Scientist: What surface does this nanobody cover on its target, the HTH tetR-type domain-containing protein from Liquorilactobacillus satsumensis?

Colleague: A largely helical patch, with aromatic and aliphatic side chains bordered by charged ones. The structures are computed, and every binding verdict is a prediction from a modeled interface.

Scientist: Here is the target, possibly one domain of the protein: MTLQKQTSRHGKQLEMAILTTVWEQINKVGYQELTIKEVAQLAHTNTNTVYRHWQNKAVLVLAACAQFGPKPKNTAFQYWKAAR

And the starting binder: QVQLAESGGGLVQAGGSLRLSCAASGRTSSLYFWGWFRQAPGKERDFVAGIFLSDGTTYYADSVKGRFTITRDNYKNTLYLQMDSLKPEDTAVYYCKGLVVLDGGLRVEDVWGQGTLVTVSS

A model of the two together, with the target as the first chain:
């Protein structure tokens, strides 16, 4: 038996794919080399879609850290502590 | 939706101590980072101390390390900043800030309190 939900799966599936891509890229190339353009490309979307959900790179990385646990929490903390 | 409210600011002589409080209300279980920032006149807002709520790891700016202590009362949903050995350069408006996790981790949001003034007289 397969449970199929009619919810906004495309939006949430895409958001999760973006965050998964961010997580993989941070672990591979680090925060400084991470770009929204490359994340969008790897997640098969565009930069406007990424910005619609996360206003900048720091917010995007913080969301990925919140989703996937503590491993780069020190990196996420560095960006959270930056004053506006 | 989390609200933060600071209290405990005031005037204190150099070398003195003061404790700030930040009361959280609303969906406080969604807090991920929680901490203190300060803004001195004419300066940008700077980090002071923070805590990662998942494991209790604490972080301090170098300028306050050894003098300030951040703690949390889980039952009161209150964050404290114990400030010892105060210096005139600690004079600032102190702000409580939280990072809130939303939508099952898909989104995050910064939440700020209104600030509390600390004046350290020489």
């Amino acid at each position: 038996m397969t449970l199929q939900k009619q919810t906004s799966r495309h939006g949430k599936q895409l958001e999760m794919a973006i965050l998964t891509t961010v997580w993989e890229q941070i672990n591979k190339v680090g925060y400084q080399e991470l770009t929204i353009k490359e994340v969008a490309q790897l997640a098969h979307t565009n930069t406007n879609t990424v910005y619609r959900h996360w206003q900048n790179k720091a917010v995007l990385v913080l969301a990925a850290c919140a989703q996937f646990g503590p491993k780069p929490k020190n990196t996420a903390f560095q960006y959270w502590k930056a004053a506006r | 939706q989390v609200q933060l409210a600071e209290s405990g600011g005031g005037l204190v002589q150099a070398g003195g101590s003061l404790r700030l409080s930040c009361a959280a209300s609303g969906r406080t279980s969604s807090l991920y980072f929680w901490g203190w920032f300060r803004q001195a006149p004419g300066k940008e807002r700077d980090f002071v101390a923070g805590i990662f709520l998942s494991d209790g790891t604490t972080y301090y700016a170098d300028s306050v390390k050894g003098r300030f202590t951040i703690t949390r009362d889980n039952y009161k949903n209150t964050l404290y900043l114990q400030m010892d050995s105060l210096k005139p350069e600690d004079t600032a408006v102190y702000y409580c800030k939280g990072l809130v996790v939303l939508d099952g981790g898909l989104r995050v949001e910064d939440v700020w309190g209104q600030g509390t003034l600390v004046t350290v007289s020489s």

Numbering is sequential along each chain, with no antibody scheme. Each design mutates the best binder so far, the template. With Phe33Leu in CDR1, would you predict a stronger or weaker binder?

Colleague: Stronger. Phe33 lies against the target's Ala76, Phe77 and Trp80. Leucine gives up the alanine but keeps both aromatics, and the binder's Phe52 now reaches Phe77 too. A smaller hydrophobe may let its neighbors settle closer. This becomes the template.

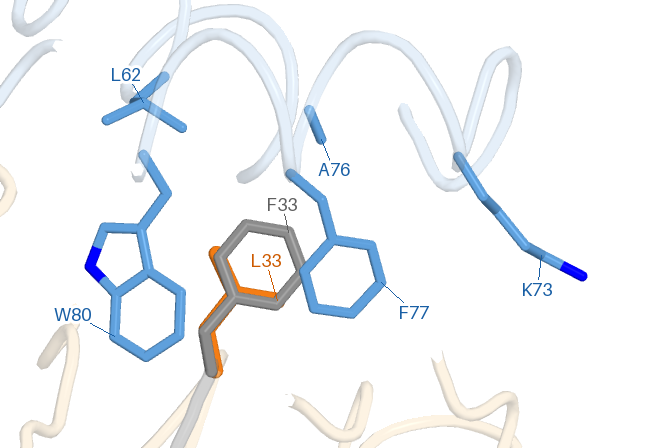
Phe33Leu beside target Ala76, Phe77 and Trp80, with the old side chain gray, the new one orange and target residues blue. These views use one predicted model apiece and draw its polar contacts as dashes; some don't hold up in repeat predictions, and the text doesn't count them.

Scientist: Does Asp103Arg, in CDR3, compromise predicted binding?

Colleague: Yes, it does. Asp103 has no steady partner on the target, yet with arginine no reliable pose emerges. Reversing the charge near the target's Lys12 might be responsible.

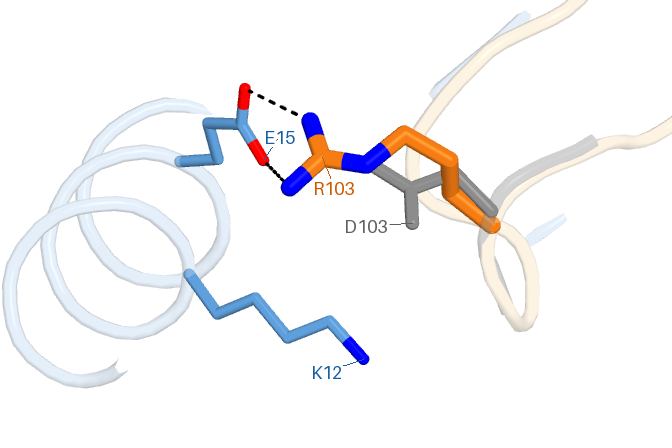
Asp103Arg with target Lys12 and Glu15.

Scientist: If Asp103Glu and Gly104Asp go in together, is the modeled complex more or less stable?

Colleague: About equally stable. Glu103 keeps the charge and still finds no lasting contact. Gly104 only grazes the target's Gln67, whereas Asp104 puts a negative charge near its Glu15. The binder's Phe52 and Leu106 pick up target Pro70 and Leu19, respectively, while its Phe37 loses Lys81. These changes may cancel, and the template stays.

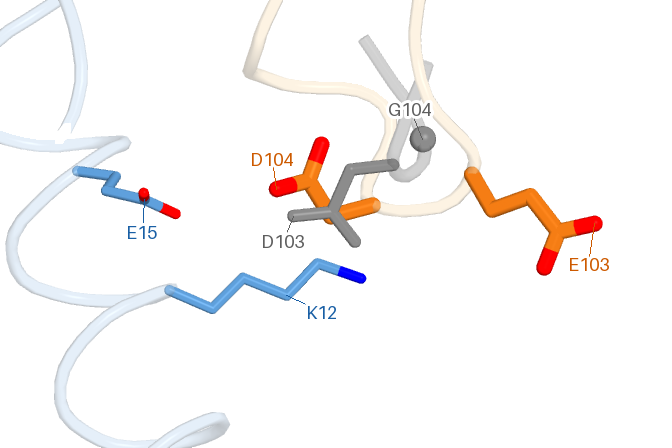
Asp103Glu and Gly104Asp with target Lys12 and Glu15.

Scientist: Rate Asp103Tyr as positive, negative or null for predicted affinity.

Colleague: Strongly negative, most likely. Replacing the unpartnered aspartate with an aromatic ring leaves no trustworthy pose. Only acidic residues have been tolerated here, which suggests that charge or loop shape matters even without direct contact.

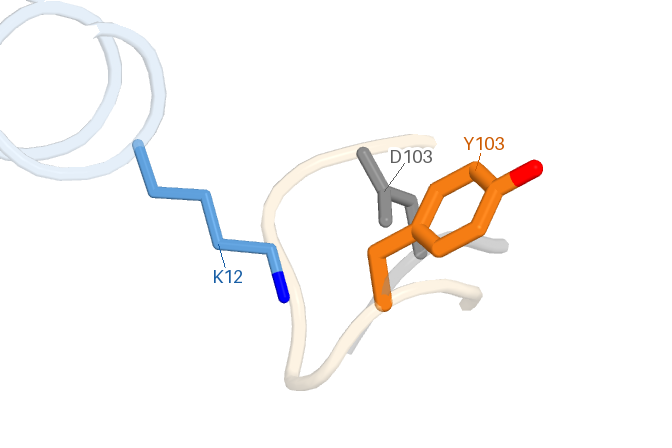
Asp103Tyr with target Lys12.

Scientist: Do Phe52Asp in CDR2 and Asp110Leu in CDR3 make a weaker binder in the model?

Colleague: No, a stronger one. Phe52 rests on the target's Lys73 and Phe77, while Asp52 has no steady contact. Position 110 trades a hydrogen bond to target Trp80 for packing against Ala83. The binder's Tyr32 also gains target Ala76, and its Val108 gains Val59. Leucine may suit this nonpolar spot better than a carboxylate, but neither mutation can be credited alone. Both enter the template.

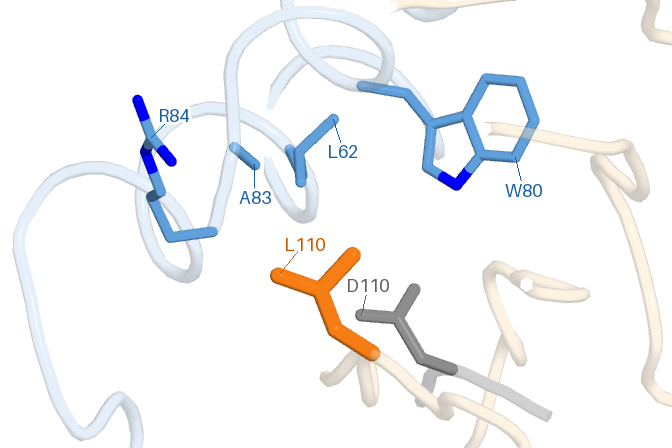
Asp110Leu with target Leu62, Trp80, Ala83 and Arg84.

Scientist: Would you expect stronger or weaker binding from Trp34Met in CDR1 with Val108Asp in CDR3?

Colleague: Weaker. Position 34 only brushes the target's Trp80 either way. Val108 sits on target Val59, Leu62 and Ala63, but the pose shifts, and Asp108 instead hydrogen-bonds to Tyr31 and forms a salt bridge with Lys57. The binder's Phe47 gains target Trp80, while its Leu106 loses Lys12 and Met16. The polar bonds apparently don't repay the lost packing, though Met34 may share the blame.

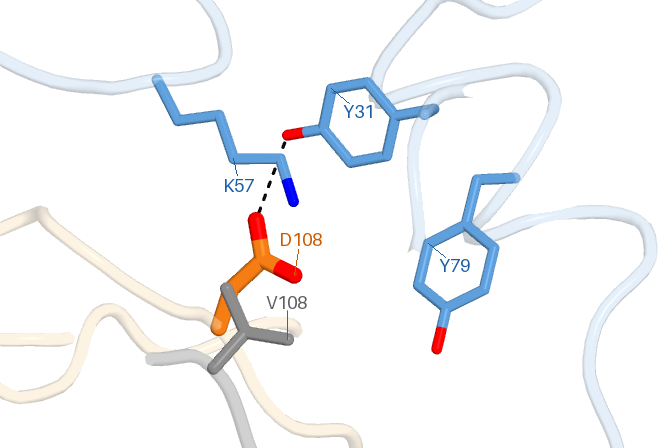
Val108Asp with target Tyr31, Lys57 and Tyr79, the old binder laid onto the new pose.

Scientist: Is Val108Ile predicted to compromise binding?

Colleague: Yes, severely. Isoleucine touches the same target residues, Val59, Leu62 and Ala63, and the only loss is between binder Tyr32 and target Ala76. The contacts don't explain so large a drop, though the site may be too snug for an extra carbon.

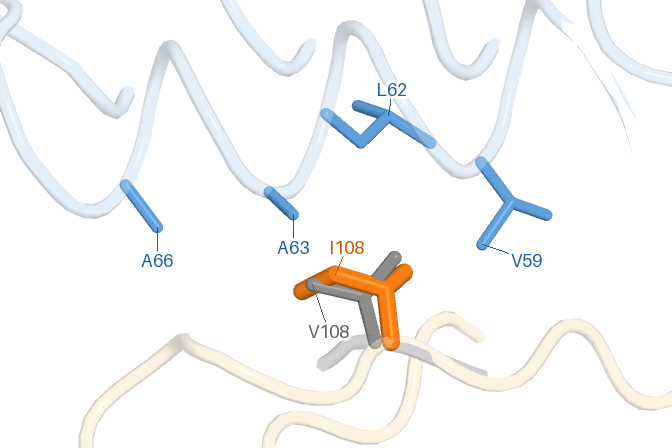
Val108Ile with target Val59, Leu62, Ala63 and Ala66.

Scientist: With Leu99Lys in CDR3, should the complex be more or less stable?

Colleague: Much less stable, by prediction. Leu99 nestles against the target's Leu62 and Trp80, and the lysine version has no dependable pose. Burying a charge between those hydrophobic side chains is probably costly.

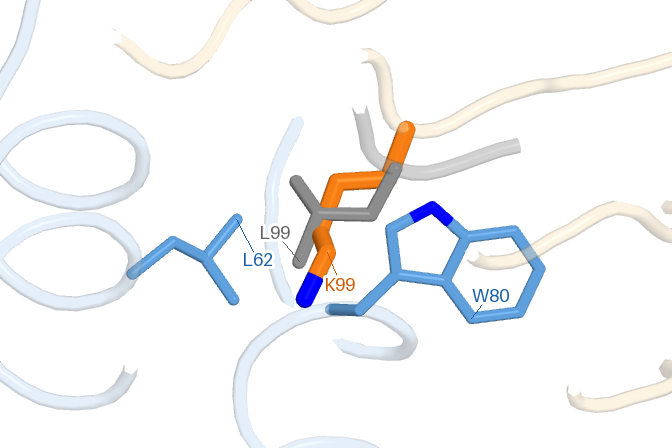
Leu99Lys with target Leu62 and Trp80.

Scientist: How do you rate Gly35Ser, in CDR1, for expected affinity?

Colleague: Negative, most likely. Glycine hardly reaches the target's Trp80, whereas serine packs against it and forms a hydrogen bond. But binder Phe37 loses target Lys81, and binder Val108 loses Leu62. Even a small side chain here may nudge the surfaces apart elsewhere.

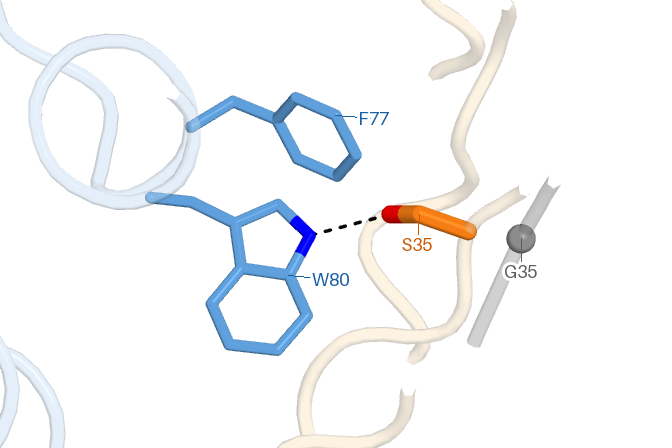
Gly35Ser with target Phe77 and Trp80.

Scientist: Does Val108Arg weaken predicted binding?

Colleague: Yes, greatly. Valine's fit against target Val59, Leu62 and Ala63 gives way to no credible pose. Together with the aspartate and isoleucine results, this suggests the site needs something both small and nonpolar.

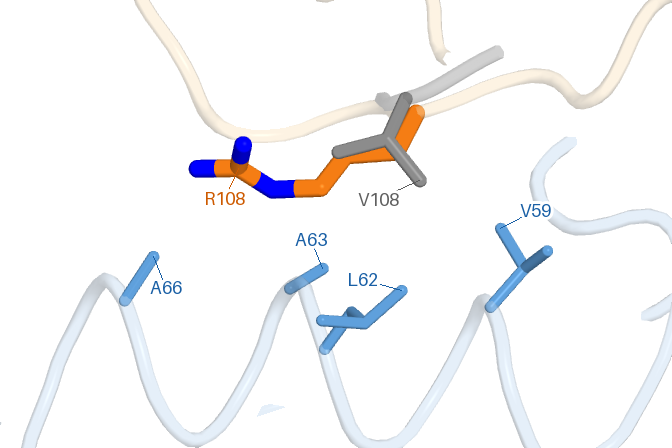
Val108Arg with target Val59, Leu62, Ala63 and Ala66.

Scientist: Take Gly35Lys with Gly105Tyr, in CDR3. Is the prediction stronger or weaker?

Colleague: Far weaker. Gly35 skims the target's Trp80, and Gly105 its Leu19, Ala63, Ala66 and Gln67. With both enlarged, the binder has no convincing placement. Crowding is plausible at either site, and the pair doesn't tell us which.

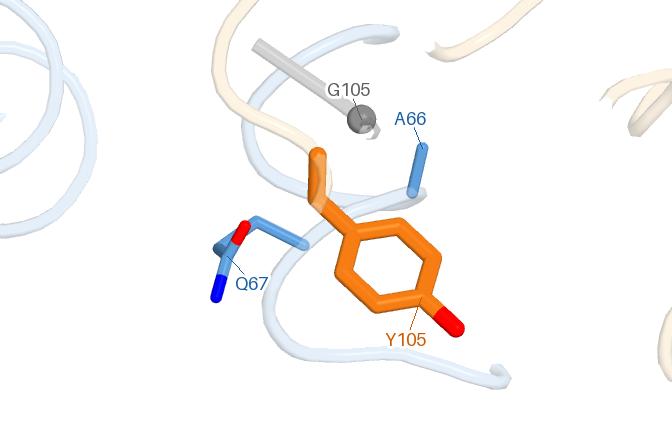
Gly105Tyr with target Ala66 and Gln67.

Scientist: Do Tyr32His and Gly35Phe, both in CDR1, compromise modeled binding?

Colleague: Yes, badly. In the template, Tyr32 leans on the target's Ala76 and Gly35 lies near Trp80, but the variant's pose is unreliable. Phenylalanine may lack room, consistent with the other substitutions at 35, although histidine's share is unknown.

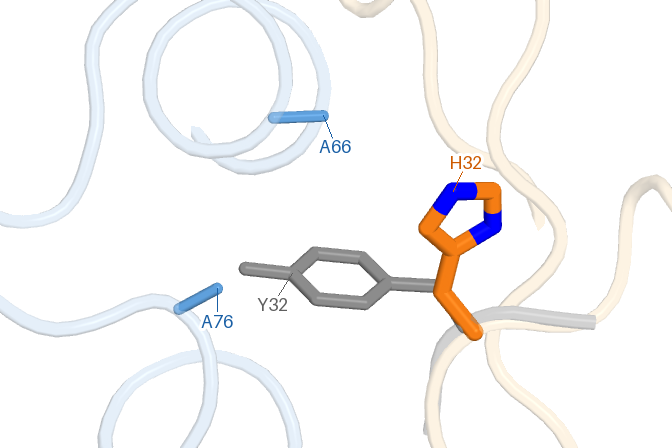
Tyr32His with target Ala66 and Ala76, the variant laid onto the earlier design's pose.

Scientist: Would Tyr59Phe, in CDR2, make the predicted complex more or less stable?

Colleague: About equally stable. Either ring stays against the target's Phe77, so the hydroxyl seems dispensable in this template. Tyrosine remains.

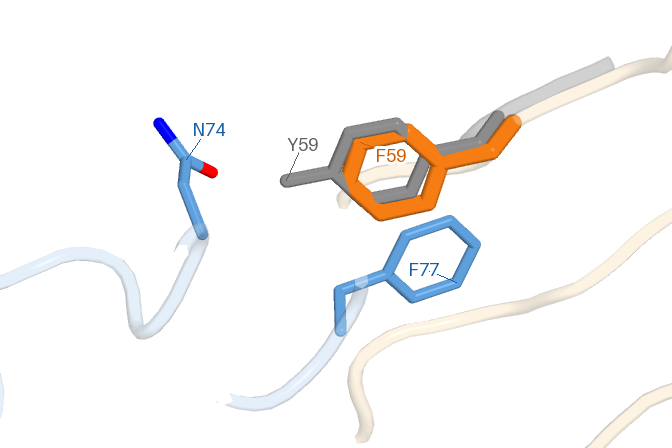
Tyr59Phe with target Asn74 and Phe77.

Scientist: Rate the reversion Leu33Phe for predicted affinity.

Colleague: Null, most likely. Phenylalanine keeps the target's Phe77 and Trp80 and regains Ala76, just as binder Tyr32 loses that alanine. Leucine's earlier advantage seems to depend on its surroundings, since positions 52 and 110 have changed. The template keeps Leu33.

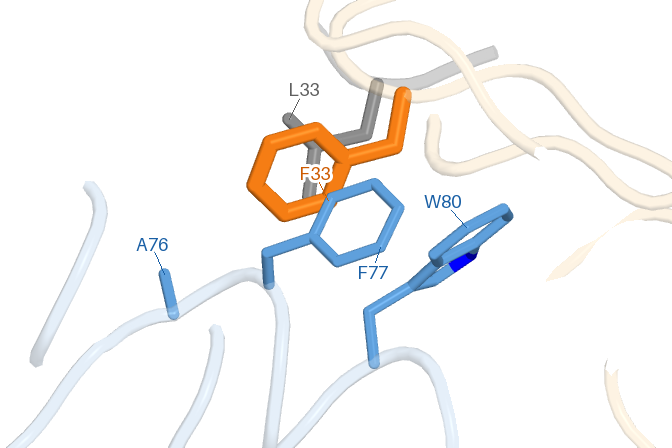
Leu33Phe with target Ala76, Phe77 and Trp80.

Scientist: Is Lys97His, in CDR3, expected to make a weaker binder?

Colleague: No, a much stronger one. Lys97 lies against the target's Trp80 and hydrogen-bonds to the backbone of Trp80 and Ala83. The pose shifts, and His97 instead packs and hydrogen-bonds with target Tyr79. The binder's Tyr32 leaves Ala76 for Leu62 and Lys71, hydrogen-bonding to the latter, while its Leu33 loses Phe77 and its Phe37 loses Lys81.

A compact polar ring may suit Tyr79 well and avoid the cost of burying lysine's charge, though the gain could come from the whole rearrangement. This is the new template.

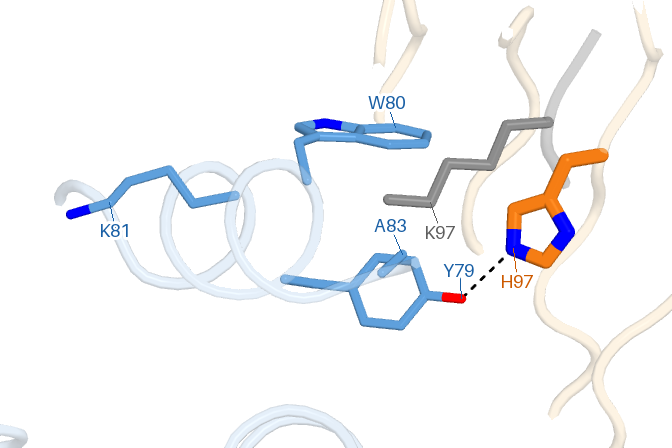
Lys97His with target Tyr79, Trp80, Lys81 and Ala83.

Scientist: Would you predict stronger or weaker binding for Gly35Val with Leu106Ile, in CDR3?

Colleague: Far weaker, and in a different pose. Gly35 only just meets the target's Trp80, while Val35 contacts Leu62. Leu106 covers target Glu15 and Met16, but Ile106 ends up only loosely near Ile26, Asn27, Val29 and Gly30. Either branched side chain could be upsetting the original fit.

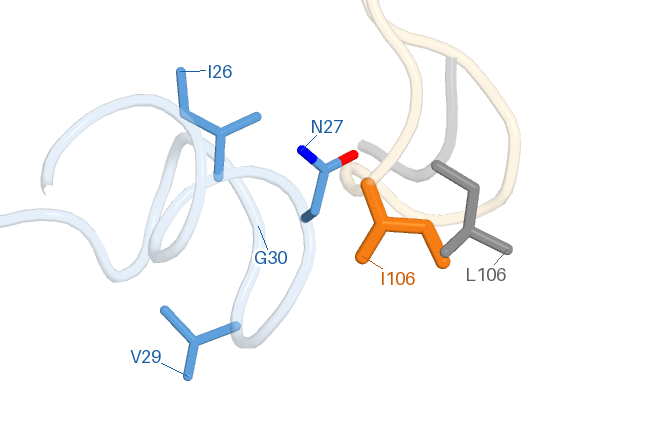
Leu106Ile with target Ile26, Asn27, Val29 and Gly30, the old binder laid onto the new pose.

Scientist: Does Gly105Ser compromise predicted binding?

Colleague: No, it roughly matches the template. Glycine's backbone hydrogen bond to the target's Trp54 disappears, and serine has no steady partner. Binder Gly104 also loses its backbone bond to target Gln67, and binder Val108 loses Trp54 and Val59. In return, the binder's Tyr32 hydrogen-bonds to the backbone of target Ala66, its Leu33 reaches Leu62, and its Asp46 forms a salt bridge with Arg84. The exchange looks even, and glycine stays.

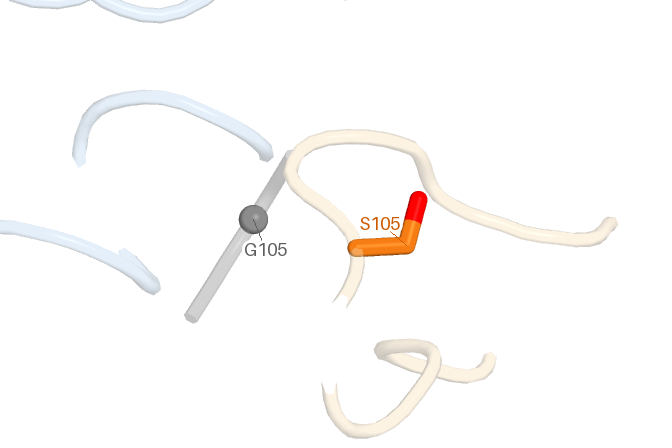
Gly105Ser, with the old binder laid onto the new pose and no target residue close enough to be drawn.

Scientist: Which design is best overall?

Colleague: The one carrying Phe33Leu, Phe52Asp, Lys97His and Asp110Leu. It is predicted to bind far better than the start, with a confidently modeled interface.

Its sequence is: QVQLAESGGGLVQAGGSLRLSCAASGRTSSLYLWGWFRQAPGKERDFVAGIDLSDGTTYYADSVKGRFTITRDNYKNTLYLQMDSLKPEDTAVYYCHGLVVLDGGLRVELVWGQGTLVTVSS

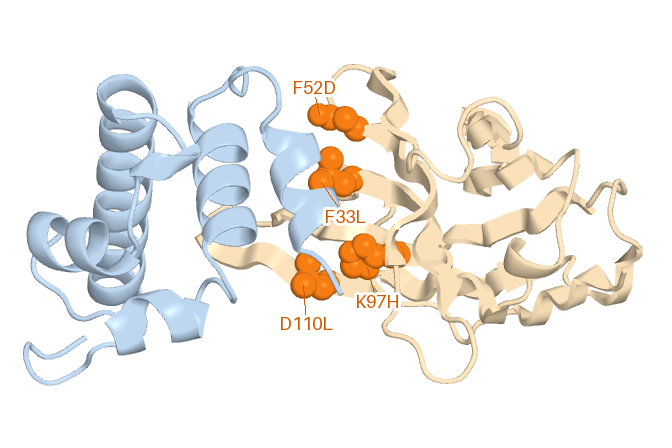
The whole final complex, target pale blue and binder pale orange, with side chains that differ from the start as orange spheres.

Scientist: So what does this target want from a binder?

Colleague: The predictions favor a nonpolar surface around its Tyr79 and Trp80. The binder's Leu33, Leu99 and Leu110 surround Tyr79, with His97 adding a ring and a hydrogen bond. Its Leu33, Phe37, Phe47 and Tyr59 cover Trp80. Further along, valine is the favored size at binder position 108, against target Trp54, Val59 and Ala63, while binder Leu106 covers Glu15 and Met16.

Polar partners complete the interface. The target's Lys71 hydrogen-bonds with binder Tyr32 and Ser54 and forms a salt bridge with Asp52, which had no steady partner when introduced. The target's Arg84 pairs with framework Glu44.

On the binder, the predictions favor keeping glycine at 35 and an acidic residue at 103, and avoiding lysine at 99 and charge or extra bulk at 108. Phenylalanine at 33 or 59 and serine at 105 look tolerable in the templates tried, but bring no predicted gain.